Scientist: A proline sits between a glutamine and a glycine in a loop at the site on our target, a bacterial CoA-binding domain-containing protein. The binder is a 75-residue minibinder.

The target sequence is: MKKEEILERFVCTPSRVAVVGASPKEDRPVFRVMNYLAGAGFTLYPVNPGYAGTEIMGRPCAAGLEFLEDEVDVVALFLSAKQQGTVAADLEKLPVRPVVWFQPGAENEELAAELERKGYDVVPSDCLMAAHMNKCR

The starting binder is: EPFDYLVLSVEVNDEDFEMVAVIVEQYLYYYGVEDYDVVRDGNKLKAYAESDYEFTGYWEDGEFRMRARPLSANQ

Backbone model:
Amino acid sequence: MKKEEILERFVCTPSRVAVVGASPKEDRPVFRVMNYLAGAGFTLYPVNPGYAGTEIMGRPCAAGLEFLEDEVDVVALFLSAKQQGTVAADLEKLPVRPVVWFQPGAENEELAAELERKGYDVVPSDCLMAAHMNKCR
Amino acid sequence: EPFDYLVLSVEVNDEDFEMVAVIVEQYLYYYGVEDYDVVRDGNKLKAYAESDYEFTGYWEDGEFRMRARPLSANQ
């Protein structure tokens, strides 16, 4: 799937997004992006083992992708590359392949190439908030 | 306490400031910058931090982009 189609289907039409690396701390950049996306009508599923059970944006934070209540359209990575070691294995546990989206500074060329070889649609570097602001408003 | 090290300075329109700030903050955060200060100075967004990286922000085809380069390579 080309990026323009991903944008149309899952960004300009607000979708279900797993936010990997979510934080309840309001001064974190992930919180600001989540707050924007929630206001734009996205359904957000916070994922962070360090905050498992903590309410983030009105939803209890999951310890991992495998514990999400719903299927998601996008898995957005708000993690440094060195924190992404289990992401490929965690994605394989999901019943449906989401788009895998790397936020600015979270780029991981090796993982992105691996996921593309496995048949995932990948956005290797973009900000969901900026994409929505620039392409969908 | 404010940091004295300017690590990024880029021209930004008023309408783009929030978007660019969020991109810069994410980039700094995932490059391990624990404390940073992102401020507006006239028509510029500036970031102050202590970091082992040079950061460059630039506009390409109407999109704001960044790159980072380790400082240890200055020979």

Colleague: All structures and outcomes here are computed rather than measured, so each verdict on binding is a prediction from a modelled interface. Each step makes swaps in the reference, the best binder so far.

Scientist: Which direction does affinity move with Y36F?

Colleague: Nowhere, in the prediction. The binder's loop tyrosine only grazes target D27 and P29, and phenylalanine makes no lasting contact, so the hydroxyl seems dispensable. The start remains the reference.

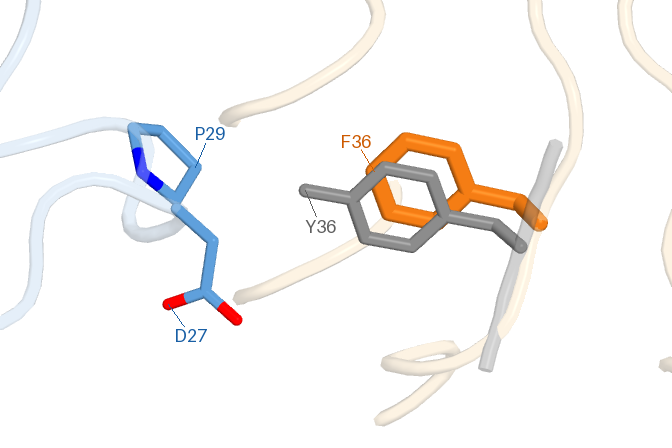
Y36F beside target D27 and P29, with the old side chain gray, the new one orange and target residues blue. Dashes in these pictures mark polar contacts in a single prediction; the text counts only contacts that most of the models share.

Scientist: Is A21K with R40P a favourable change?

Colleague: It is predicted to be neutral, and neither swap is kept. A21, on the binder's first helix, has no steady partner, while lysine brings positive charge near target R32, also positive. Strand position 40 stays out of contact. Binder E18 also loses its packing against target M129, with no evident net cost.

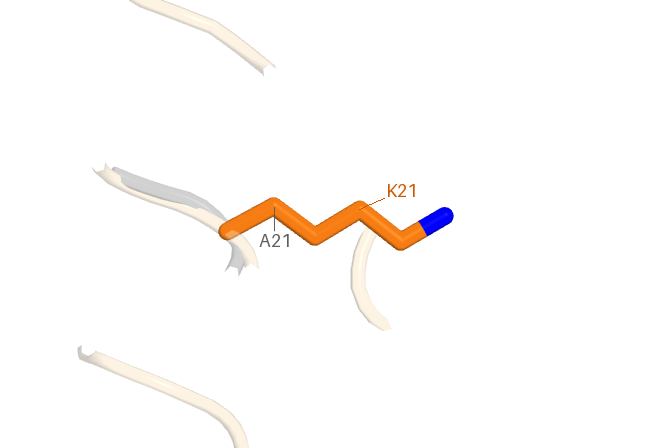
A21K, with no target residue close enough to draw.

Scientist: What consequence do Q26Y and Y36K have together?

Colleague: Predicted binding becomes far weaker, so the reference stands. On the helix, binder Q26 rests against target P29 and hydrogen-bonds to target Q103, whereas binder Y36 is peripheral. The variant cannot be placed reliably, so its contacts are unknown. Losing the glutamine's interactions is a plausible cause, but this step cannot separate the swaps.

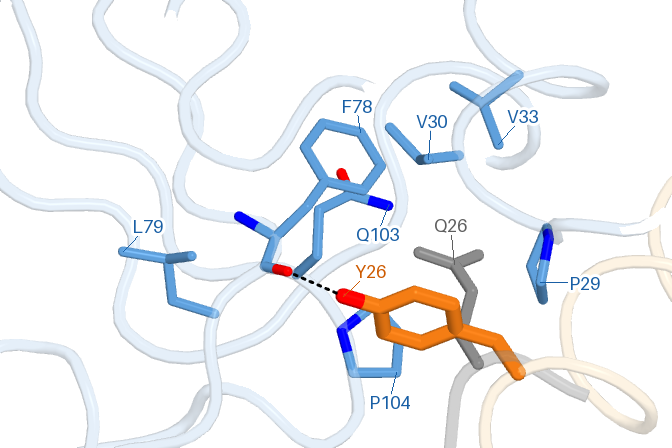
Q26Y among target P29, V30, V33, F78, L79, Q103 and P104.

Scientist: Is Q26N alone likely to make the binder stickier?

Colleague: No, it is predicted to be far less sticky and is dropped. Again there is no trustworthy pose. Asparagine keeps the amide but is one carbon shorter, which suggests that glutamine's reach toward target Q103 and its fit against target P29 matter.

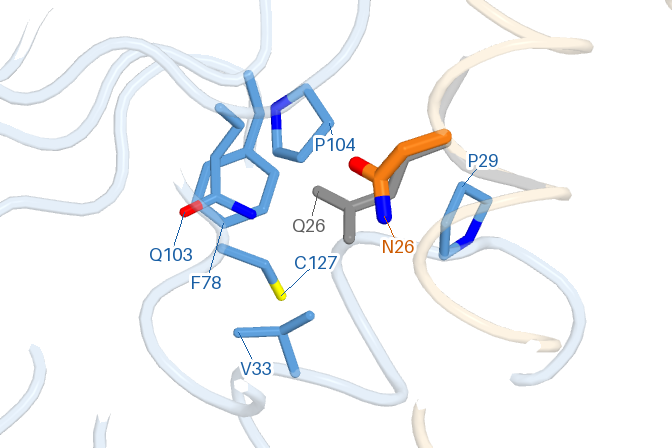
Q26N among target P29, V33, F78, Q103, P104 and C127.

Scientist: Does the binder bind better with Y5R?

Colleague: Yes, better in the prediction, and this becomes the reference. Neither residue at this first-strand position holds a target contact, so the contacts don't explain the gain.

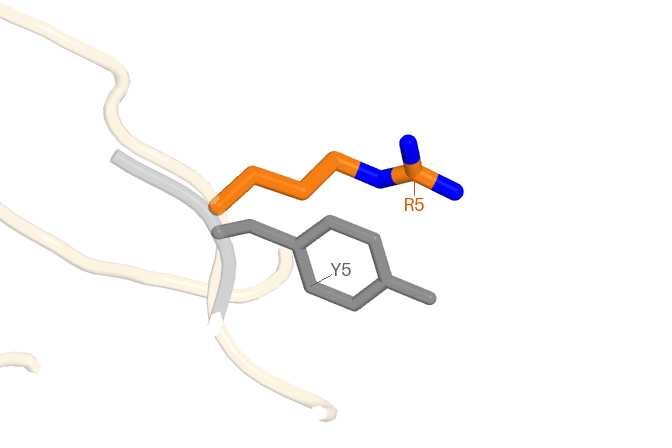
Y5R, with no target residue near enough to show.

Scientist: Which way does affinity move with Y31K?

Colleague: Upward, as computed, and the swap joins Y5R in the reference. The helix tyrosine lies against target G105. Lysine preserves that packing and adds a salt bridge to target E107. The charge pairing probably outweighs the losses at binder Y30, which gives up its hydrogen bond to the target's F78 backbone and its contact with target S80.

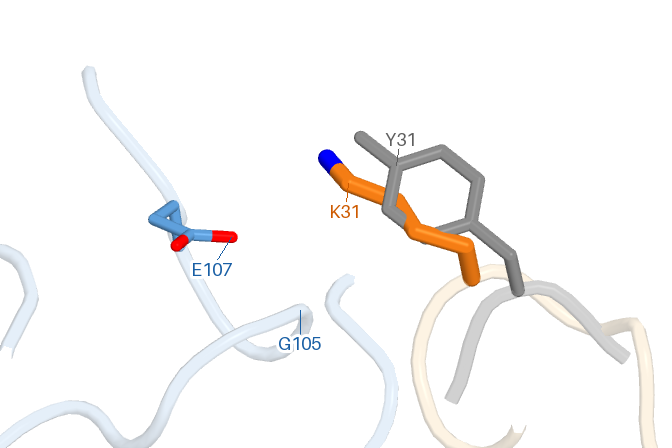
Y31K with target G105 and E107.

Scientist: Is K44R favourable for binding?

Colleague: The prediction is neutral, so K44 stays. Both positive side chains at this strand position lack a steady target partner.

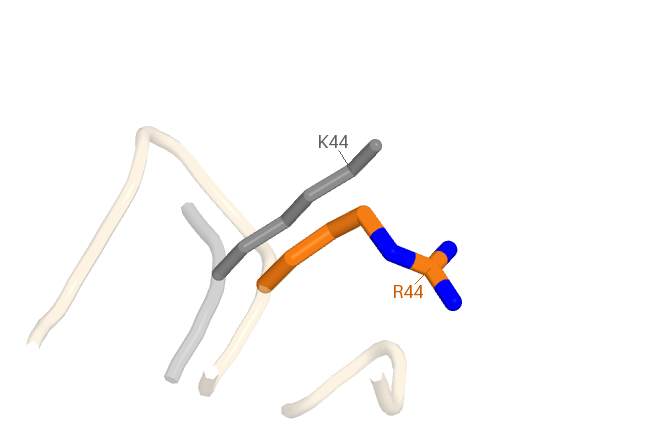
K44R, with no target residue within drawing range.

Scientist: What does N13S do to binding?

Colleague: Predicted binding is unchanged, as is the reference. Neither asparagine nor serine engages the target from this loop.

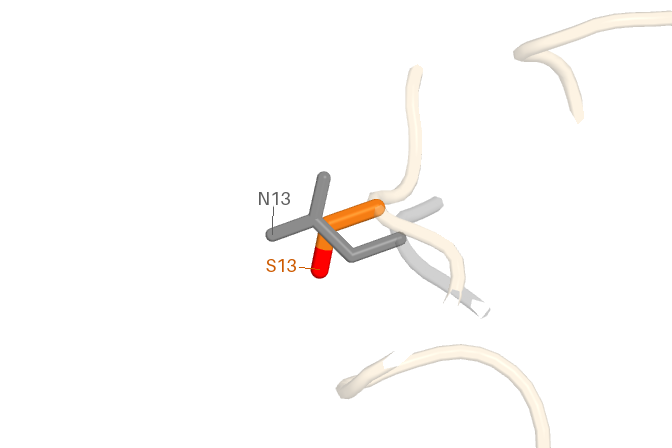
N13S, with no target residue close enough to appear.

Scientist: Are M19R and E63D together likely to make it stickier?

Colleague: No, modelled binding is about the same, and neither is kept. On the helix, M19 nestles against target A130 and M133. Arginine retains these, presumably through its long hydrocarbon stem, and adds packing and a hydrogen bond with target N134. At strand position 63, both acids sit near the like-charged target D126, and aspartate forms a salt bridge with target K3. Binder E18 gains contact with target M133, while binder I23 loses target C127.

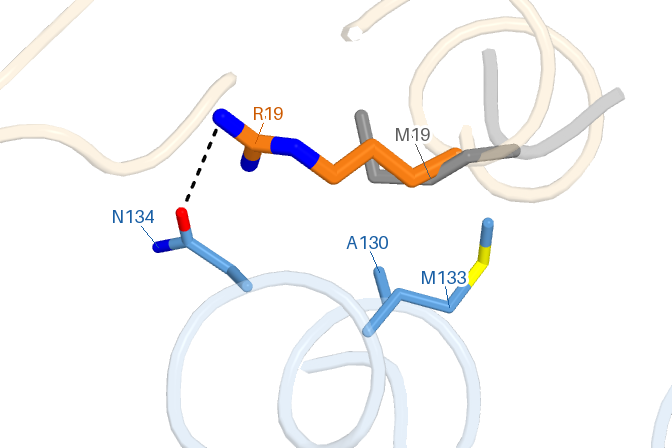
M19R with target A130, M133 and N134.

Scientist: Does it bind better with E1G and F55Y?

Colleague: Yes, predicted binding improves, and both enter the reference. Neither loop position 1 nor strand position 55 has a steady target contact before or after. The interface offers no explanation, and neither swap can take sole credit.

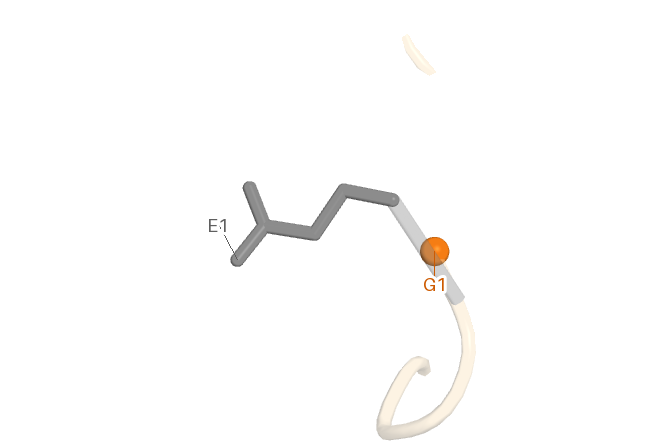
E1G, with the old binder laid onto the new pose and no target residue close enough to draw.

Scientist: Where does affinity go with I23K and E63H?

Colleague: Downward, in the prediction, so both are dropped. The helix residue I23 sits against target P104 and A130. Lysine keeps those, touches target C127 and forms a salt bridge with target D126. Binder E63 pairs with target K3 near target D126, while histidine only brushes them. Binder E18 and Y30 also pick up target M133 and A106, respectively. Placing a charge in a largely nonpolar spot may be costly, as may losing the K3 pairing; this step cannot tell which.

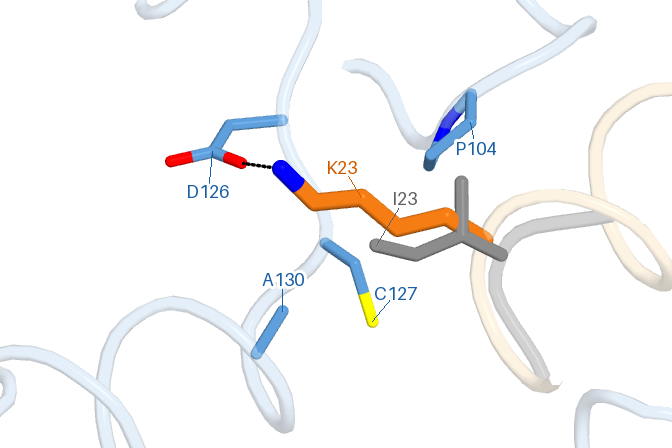
I23K with target P104, D126, C127 and A130.

Scientist: Is E18M a favourable swap?

Colleague: It is computed to be neutral and isn't kept. The helix glutamate leans on target M129, and methionine reaches target M133 as well. Binder M19, however, loses contact with target N134, possibly offsetting that gain.

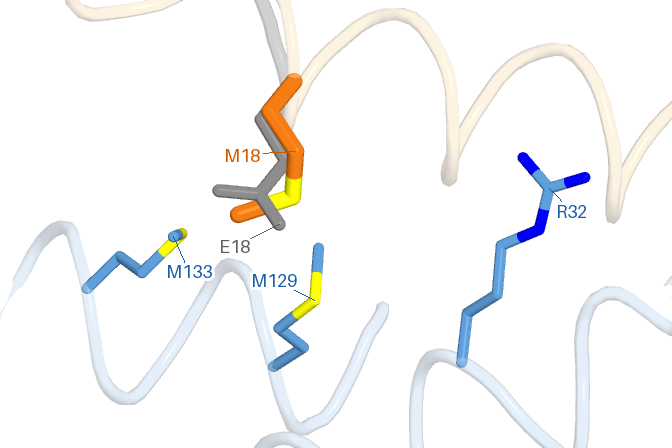
E18M with target R32, M129 and M133.

Scientist: What consequence does V22W have?

Colleague: Predicted binding becomes weaker, so valine stays. Both residues meet target M129 from the helix, but with tryptophan present, binder E18 no longer does. The bulky ring may crowd a spot that suits a small side chain.

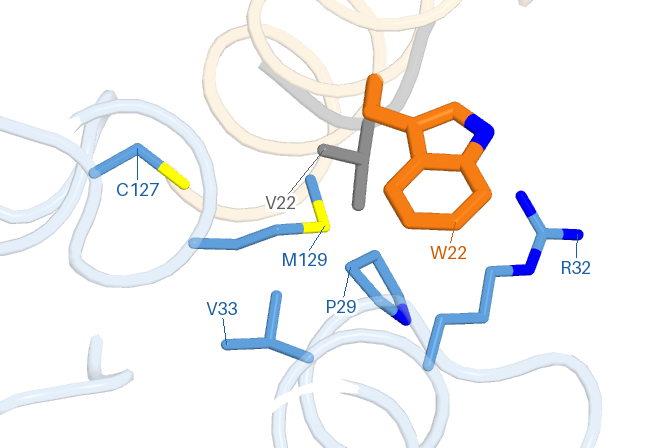
V22W among target P29, R32, V33, C127 and M129.

Scientist: Is A47V with P70R likely to make it stickier?

Colleague: No, binding is expected to be unchanged, and the reference holds. Both strand positions lack lasting target contacts either way.

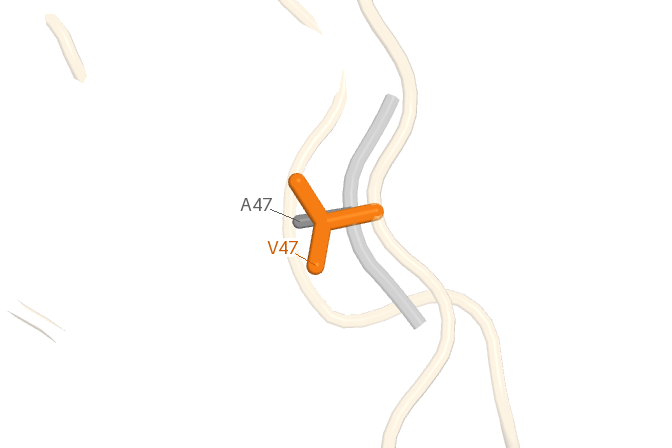
A47V, with no target residue near enough to draw.

Scientist: Does it bind better with I23V?

Colleague: No, about the same in the prediction, so isoleucine stays. Valine keeps target P104 and trades target A130 for C127, suggesting that either branched, nonpolar side chain suits this patch.

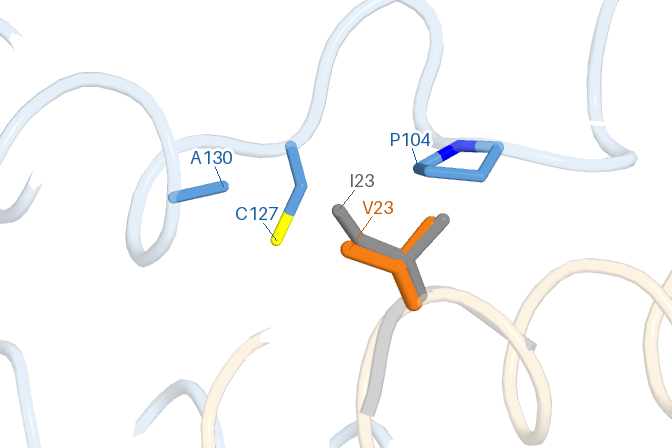
I23V with target P104, C127 and A130.

Scientist: Which direction does affinity move with E18L?

Colleague: Predicted affinity stays put, as does the reference. Leucine rests on target M129 just as glutamate does. With methionine also neutral, this helix position appears not to need a charge.

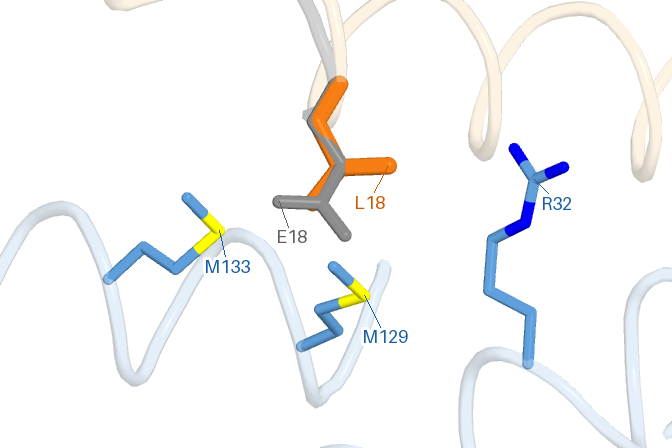
E18L with target R32, M129 and M133.

Scientist: Is E63D favourable by itself?

Colleague: It is predicted to be neither favourable nor harmful, and isn't kept. The salt bridge shifts from target K3 to target K135, while target D126 remains close. Either acid seems able to find a lysine.

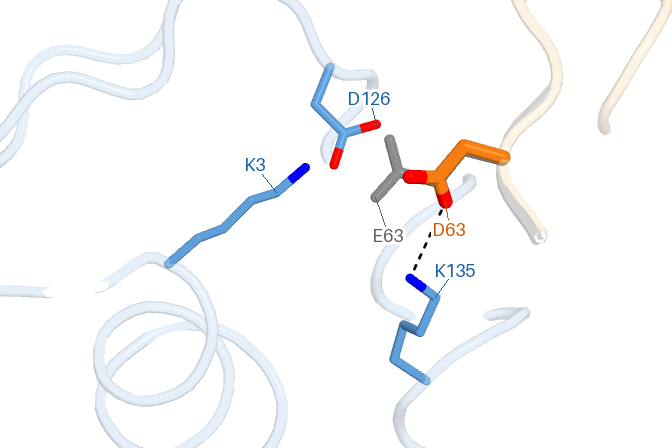
E63D with target K3, D126 and K135.

Scientist: Which design ranks best overall?

Colleague: The one carrying E1G, Y5R, Y31K and F55Y. It is predicted to bind far better than the start, with a confidently modelled interface.

Its sequence is: GPFDRLVLSVEVNDEDFEMVAVIVEQYLYYKGVEDYDVVRDGNKLKAYAESDYEYTGYWEDGEFRMRARPLSANQ

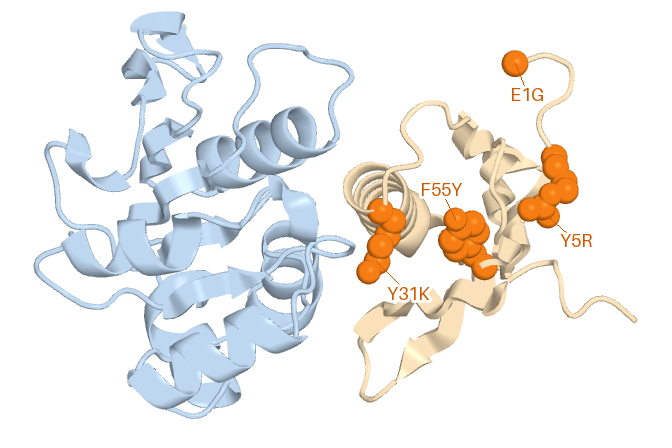
The whole final complex, with the target pale blue, the binder pale orange and side chains that differ from the start as orange spheres.

Scientist: So what does this target want from a binder?

Colleague: The predictions favour a helix laid across the target's P104 loop and the helical patch of M129, A130 and M133. They favour glutamine at binder position 26, hydrogen-bonding to target Q103, a small nonpolar residue at 22, and isoleucine or valine at 23. Binder position 19 accepts a long side chain, methionine or arginine, and 18 tolerates glutamate, methionine or leucine.

Binder Y27 lies on target P104 and G105, binder Y29 on target R28 and P29, and binder Y30 on target F78, L79 and G105, though no swap tests these tyrosines. Opposite charges complete the interface: binder K31 with target E107, the untested binder E25 with target R32, and an acid at binder 63 with a target lysine. Away from the contacts, the predictions favour binder R5 and the G1 and Y55 pair, for reasons unknown.

They disfavour shortening binder Q26, putting tryptophan's bulk at 22, and the combinations Q26Y with Y36K and I23K with E63H. Added contacts alone do not ensure better predicted binding.